# Editing a minibinder against a bacterial HEPN domain protein

The starting design was a three-helix minibinder of 66 residues, set against a bacterial HEPN domain-containing protein. All structures and outcomes here were computed, and none was tested experimentally.

Target: MSVDSNYIKDWIDKADHDLGSAKLIFLNIPEYFDTIAFHCQQATEKYIKSTLIFYEIEFLRTHDLIYLLDLLSGKIEIDEDTYIWQLD

Starting design: SSEEFLRTLAEIVYAQSRLVSILKGRNPELAREIKRKQQELIEEIISYYGEISLESVERRAREIAQ

Here is the predicted structure of the unmutated complex.
Amino acid sequence: MSVDSNYIKDWIDKADHDLGSAKLIFLNIPEYFDTIAFHCQQATEKYIKSTLIFYEIEFLRTHDLIYLLDLLSGKIEIDEDTYIWQLD
Amino acid sequence: SSEEFLRTLAEIVYAQSRLVSILKGRNPELAREIKRKQQELIEEIISYYGEISLESVERRAREIAQ
Repeated sequence: MSVDSNYIKDWIDKADHDLGSAKLIFLNIPEYFDTIAFHCQQATEKYIKSTLIFYEIEFLRTHDLIYLLDLLSGKIEIDEDTYIWQLD
Repeated sequence: SSEEFLRTLAEIVYAQSRLVSILKGRNPELAREIKRKQQELIEEIISYYGEISLESVERRAREIAQ
């Protein structure tokens, strides 16, 4: 293992904090939907970055989710085969 | 604005679906954890606003992929 599991866990914890922030704001002040969406996006970004770090893939500092995902996976997962959650 | 909100949700749903798909084969425990945490919140948000359907979010997410 070349990457410290505590380092990856710290990234996941930060993502969890953003998600918790989004949930707390949604439950109390749902009209702040832009702020809710921002924290949801931040959480998703951090989960992706923690996965990139786990697999030792270098990435540019960016908020571009598609760029980060493209680094993580091949072009096949960009196709219509990407499953949306409600299908489960 | 509601259009920006829908667009942001679509990007999130698309990105989450891709991340979960990537992780399912290599780290299924993490994939299930991420899916449950984020999917539950996003579905509650969509349900709350009523004018946004998951189908419309999925359609916009596919447009982003192209």

The first two helices formed most of the interface. On helix 1, Ile12 lay against target Cys40 and Gln41, Leu19 met target Tyr47, Ile48 and Thr51, and Arg18 paired with target Asp70. On helix 2, Lys37 paired with target Asp16, while Ile45, Tyr48 and Tyr49 covered the patch around target Phe26 and Phe33. Each step edited the best design so far, called the template.

## Step 1

The Leu30→Phe/Gln38→Met form was predicted to perform better than the template. On helix 2, Leu30 had only grazed target Ile12, whereas Phe30 rested on it and on target Tyr47. Met38 gave up a hydrogen bond to target Thr44 but stayed against target Leu19 and Tyr47. Fuller nonpolar coverage may explain the gain, and both edits were kept.

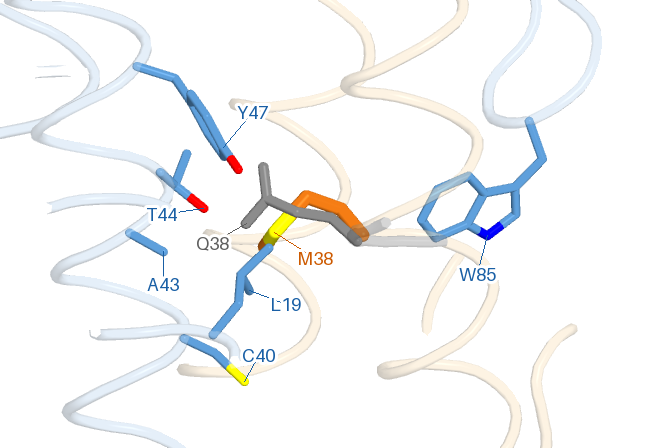
Gln38→Met near target Leu19, Thr44 and Tyr47, with the old side chain gray, the new one orange and target residues blue. The close-ups each come from a single predicted structure, whose polar contacts are dashed; the text follows the consensus of the predictions, so the two can differ.

## Step 2

Under Arg18→Val/Val20→Tyr/Lys37→Asn, the modelled interface became weaker. Val18 lost the salt bridge to target Asp70 and the hydrogen bond to target Ser73, and Asn37 lost the bridge to target Asp16. Tyr20 reached target Ile84, apparently too little to offset leaving those acids unpaired. The edits were dropped.

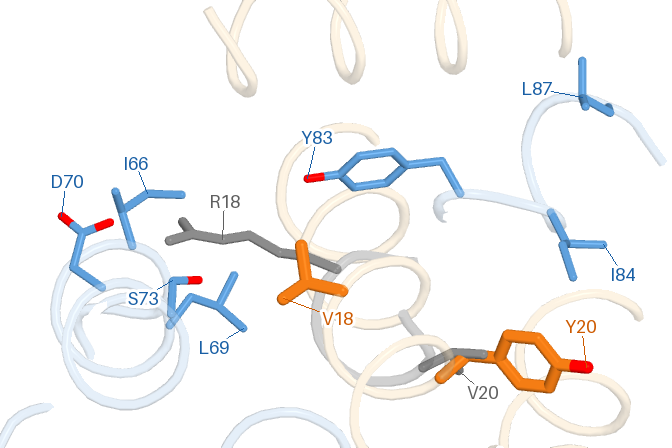
Arg18→Val/Val20→Tyr near target Asp70, Ser73 and Ile84.

## Step 3

Arg18→Gln/Phe30→Leu compromised predicted affinity. Gln18 still touched target Leu69 but no longer bonded to target Asp70 or Ser73. Leu30 fell short of target Tyr47, and the binder shifted. Either loss could have been responsible, and the template stood.

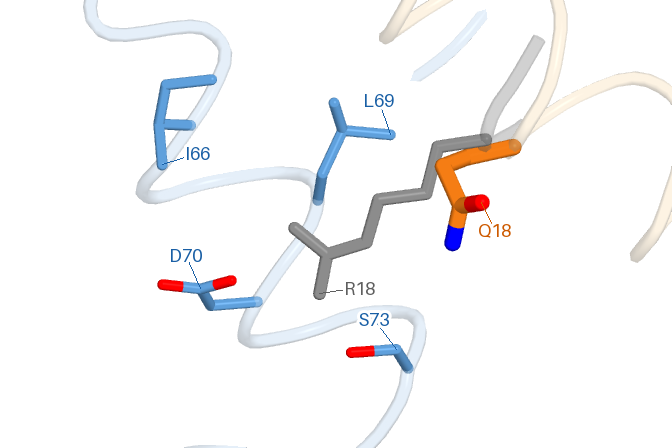
Arg18→Gln beside target Leu69, Asp70 and Ser73.

## Step 4

Leu19→Met/Arg32→Ser/Ile42→Met gave what was expected to be a poorer binder. Met19 lost target Thr51 and Met42 lost target Trp85, while binder position 32 had no lasting contact either way. Flexible methionines may have fitted these sites less snugly than branched side chains. Nothing was carried forward.

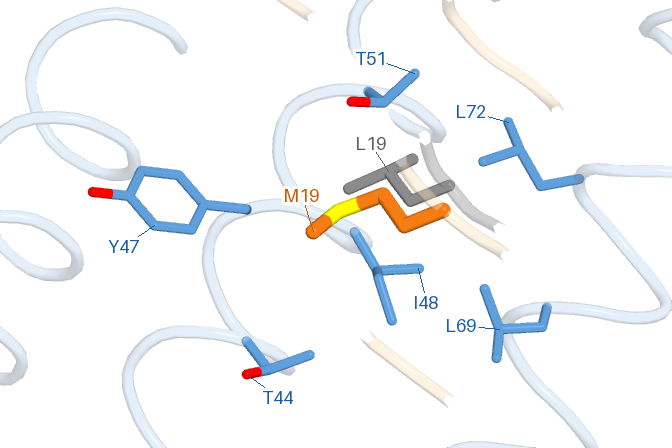
Leu19→Met among target Tyr47, Ile48 and Thr51.

## Step 5

What Phe30→Asp/Tyr49→Leu did to computed binding was weaken it greatly. Asp30 left target Ile12 and Tyr47, a nonpolar surface ill suited to a carboxylate. Leu49 lost both target Phe33 and the hydrogen bond to the backbone of target Pro30. The binder shifted, perhaps because both ends of helix 2 had let go, and the pair was discarded.

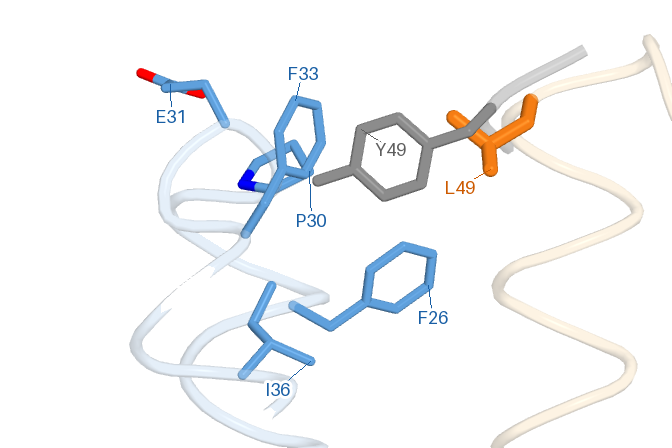
Tyr49→Leu near target Pro30 and Phe33.

## Step 6

After Phe5→Lys/Ile42→Leu, the binder was predicted to bind tighter. Lys5 kept target Phe33 but released target Ala37, and Leu42 only brushed target Cys40, where isoleucine had also met target Trp85. Any benefit may have been indirect: binder Thr8 and Leu9 settled onto target Phe33, and binder Ile12 onto target Ala37. This became the template.

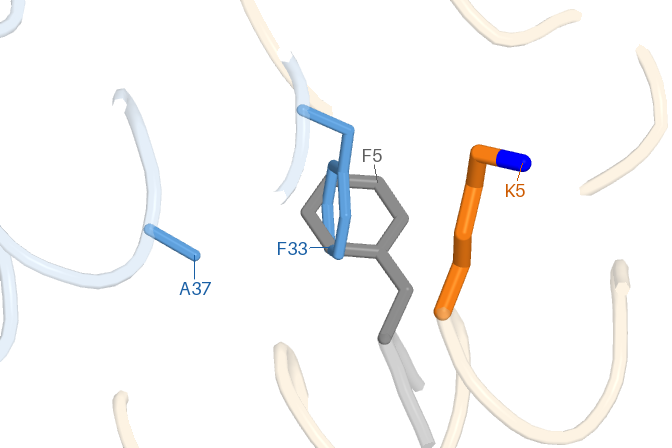
Phe5→Lys beside target Phe33 and Ala37.

## Step 7

The Leu9→Ala/Gln39→Phe/Ile45→Glu form performed far worse in prediction. It could not be placed reliably on the target, so its contacts were unknown. Leu9 had covered target Phe33, Ile45 had covered target Phe26 and Ile36, and Gln39 had skimmed the target's Trp85 loop. Trimming one hydrophobic contact and charging another plausibly did the damage. The template stayed.

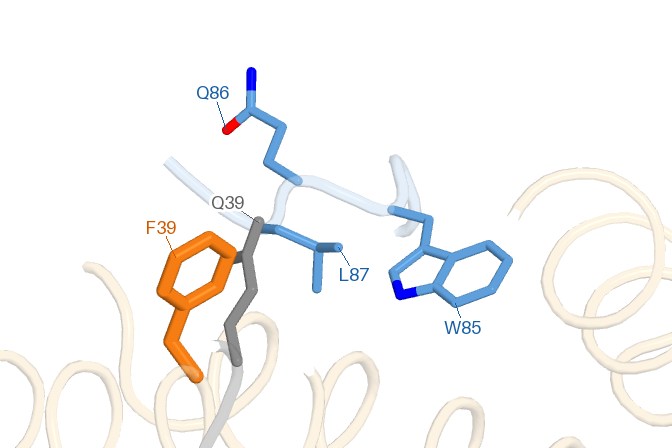
Gln39→Phe with target Trp85, Gln86 and Leu87.

## Step 8

Under Ile12→Ser/Gln39→Asp, the computed interface became much weaker. Binder Ile12 had spanned target Ala37, Cys40 and Gln41, but the small, polar serine scarcely reached the last of these. Asp39 lost its light hold on the target's Trp85 loop. The missing bulk on helix 1 seemed the likelier cause, and neither edit was kept.

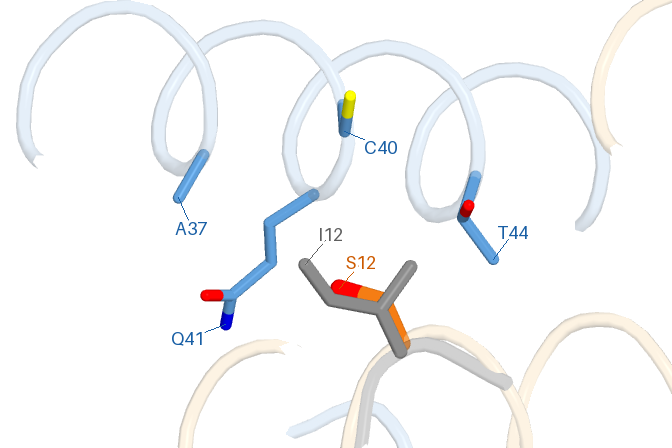
Ile12→Ser facing target Ala37, Cys40 and Gln41.

## Step 9

Gln39→Glu/Glu44→Trp/Glu58→Tyr left predicted affinity about the same. Glu39 settled on target Trp85, Trp44 added target Lys23 and Leu27 to its Phe26 contact, and Tyr58 on helix 3 added target Gln86. The extra contacts brought no evident benefit, so the template was unchanged.

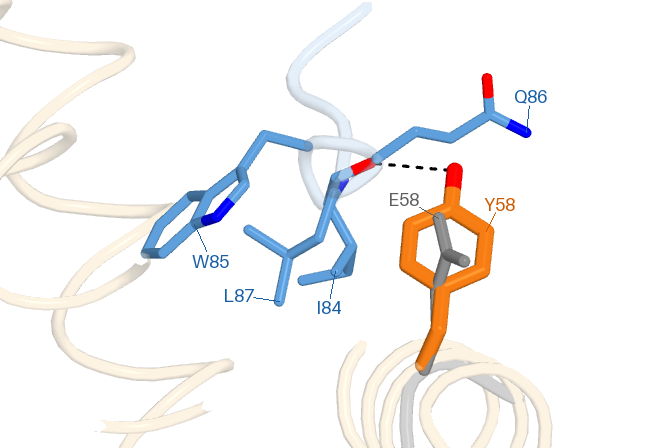
Glu58→Tyr near target Trp85 and Gln86.

## Step 10

Leu9→Lys/Arg62→Gln made a far poorer predicted binder, with no dependable placement on the target. In the template, Leu9 lay on target Phe33 and Arg62 on target Ile84. This echoed step 7 and suggested that binder position 9 needed a sizeable nonpolar residue, although neither step isolated it. Both edits were dropped.

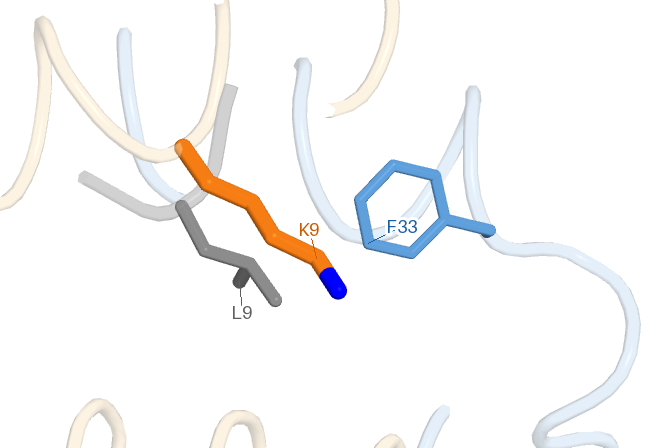
Leu9→Lys with target Phe33.

## Step 11

The effect of Ala15→Leu/Arg26→Trp/Tyr49→Phe on modelled binding was to weaken it. Leu15 added target Leu69, and Trp26 traded target Ile76 for target Thr51, Tyr55 and Leu72. Phe49 kept target Phe33 but lacked the hydroxyl that had bonded to target Pro30. With so much packing gained, the contacts did not clearly explain the result. The template stood.

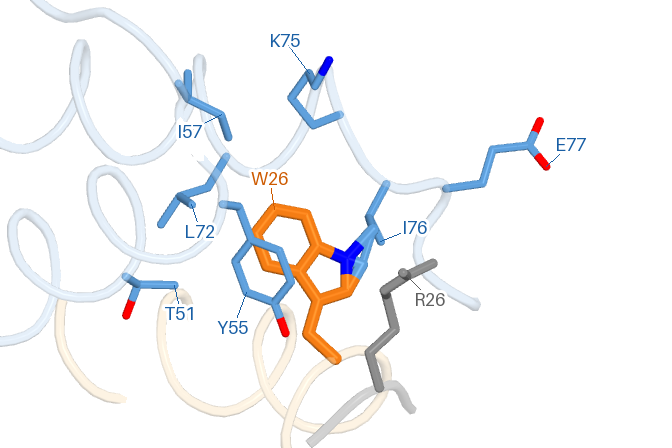
Arg26→Trp near target Thr51, Tyr55, Leu72 and Ile76.

## Step 12

After Arg18→Gln/Leu42→Phe, the binder was expected to bind more loosely. Phe42 made fuller contact with target Cys40 and Trp85, but neutral Gln18 again forfeited the bonds to target Asp70 and Ser73. As in steps 2 and 3, losing the arginine was a plausible cause. The pair was set aside.

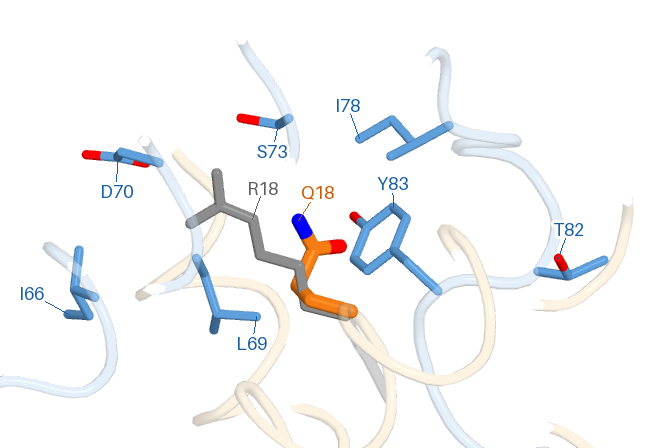
Arg18→Gln facing target Leu69, Asp70 and Ser73.

## Step 13

The Leu19→Phe/Glu44→Tyr form was computed to perform on a par with the template. Phe19 kept target Tyr47 and Ile48 and extended to target Thr51, Leu69 and Leu72, while Tyr44 largely withdrew from target Phe26. The hydrophobic site apparently had room for a ring, but neither edit was adopted.

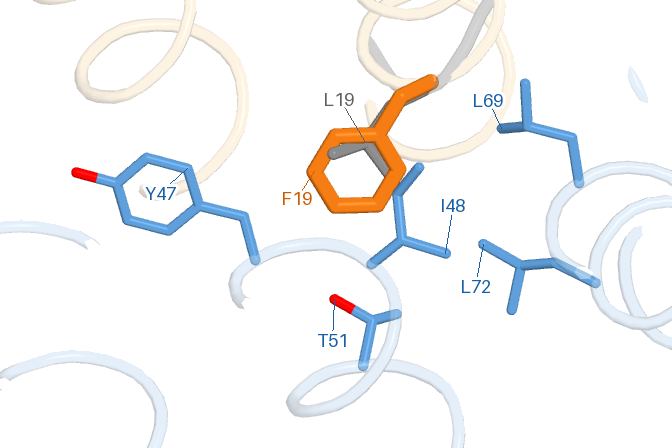
Leu19→Phe among target Tyr47, Ile48, Thr51, Leu69 and Leu72.

## Step 14

Leu41→Arg/Tyr48→Phe severely compromised predicted affinity. Leu41 had rested on target Ala22 and Lys23, and arginine brought a positive charge close to that lysine. Phe48 preserved the contacts with target Phe26 and Pro30, making repulsion the more likely explanation. The edits were discarded.

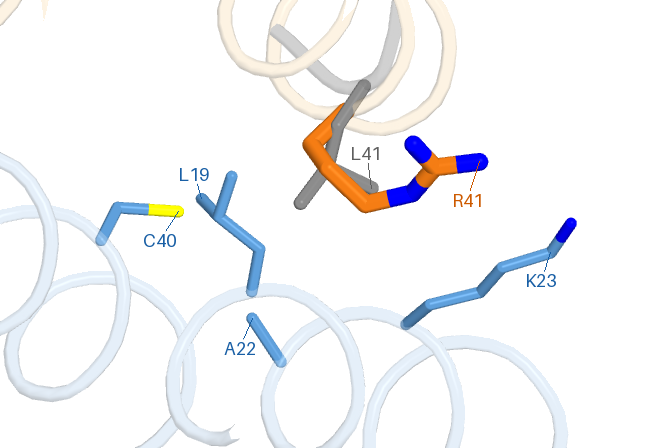
Leu41→Arg beside target Leu19, Ala22 and Lys23.

## Step 15

Gln16→Ala/Met38→Ala gave a binder predicted to be level with the template. Ala16 lost the hydrogen bond to target Thr44, and Ala38 no longer reached target Leu19 or Tyr47. Neither long side chain seemed essential, perhaps because binder Phe30 regained target Tyr47 and binder Leu19 regained target Thr51. The template was retained.

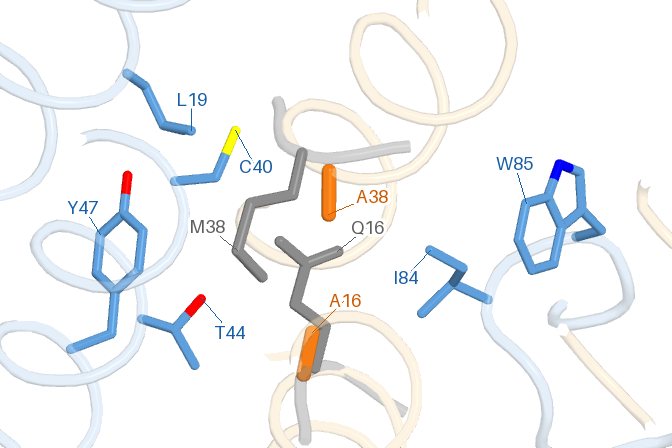
Gln16→Ala/Met38→Ala near target Leu19, Thr44 and Tyr47.

## Step 16

Lys5→Ala/Phe30→Leu/Tyr48→Arg weakened computed binding sharply. The three positions kept their respective target partners: Phe33, Ile12, and the Phe26 and Pro30 pair. Elsewhere, binder Thr8 left target Phe33 and binder Ser17 left target Ile84. These changes hardly explained so large a drop, though charged Arg48 may have suited its nonpolar patch less than a ring. Nothing was kept.

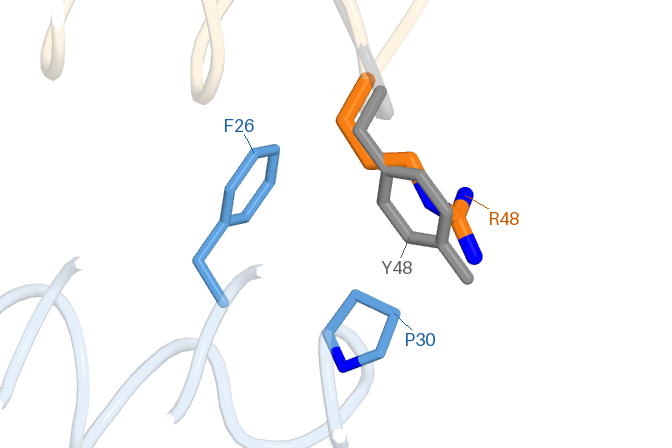
Tyr48→Arg against target Phe26 and Pro30.

## Step 17

After Gln16→Val/Gln39→Arg/Tyr49→Val, the binder was predicted to bind tighter. Val16 and Val49 gave up hydrogen bonds but stayed against target Thr44 and Phe33, respectively. Arg39 lay on target Trp85, which glutamine had only skimmed, possibly benefiting from the attraction between a cation and an aromatic ring. All three edits were kept, with the credit unresolved.

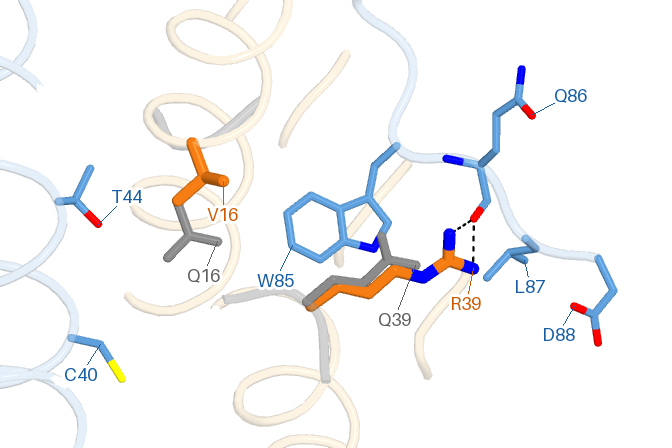
Gln16→Val/Gln39→Arg near target Thr44 and Trp85.

## The resulting design

The best design came from step 17 and also carried the edits of steps 1 and 6. It was predicted to bind far better than the start, with a confidently modelled interface.

Final design: SSEEKLRTLAEIVYAVSRLVSILKGRNPEFAREIKRKMRELLEEIISYVGEISLESVERRAREIAQ

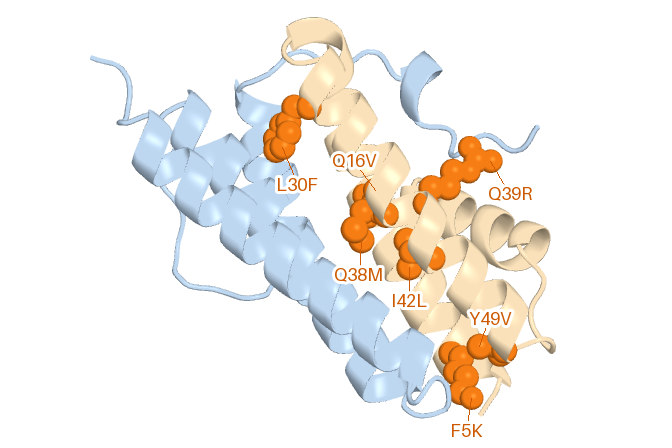
The final complex, with the target pale blue, the binder pale orange and side chains that differ from the start as orange spheres.

## What the target wanted

Because edits always came in groups, these preferences are inferences. On binder helix 1, the predictions favored Arg18 opposite target Asp70 and Ser73, along with nonpolar bulk: Leu9 on target Phe33, Ile12 by target Cys40, and leucine or phenylalanine at 19 by target Tyr47.

On binder helix 2, they favored Phe30 by target Ile12 and Tyr47, Lys37 by target Asp16, and Leu41, Ile45 and an aromatic residue at 48 around target Phe26. Binder positions 16, 38, 44 and 58 were more forgiving, and the best design combined valines at 16 and 49 with Arg39 on target Trp85.

The predictions disfavored removing binder Arg18, shrinking binder positions 9 or 12, placing a positive charge beside target Lys23, and introducing charge at binder positions 30, 45 or 48.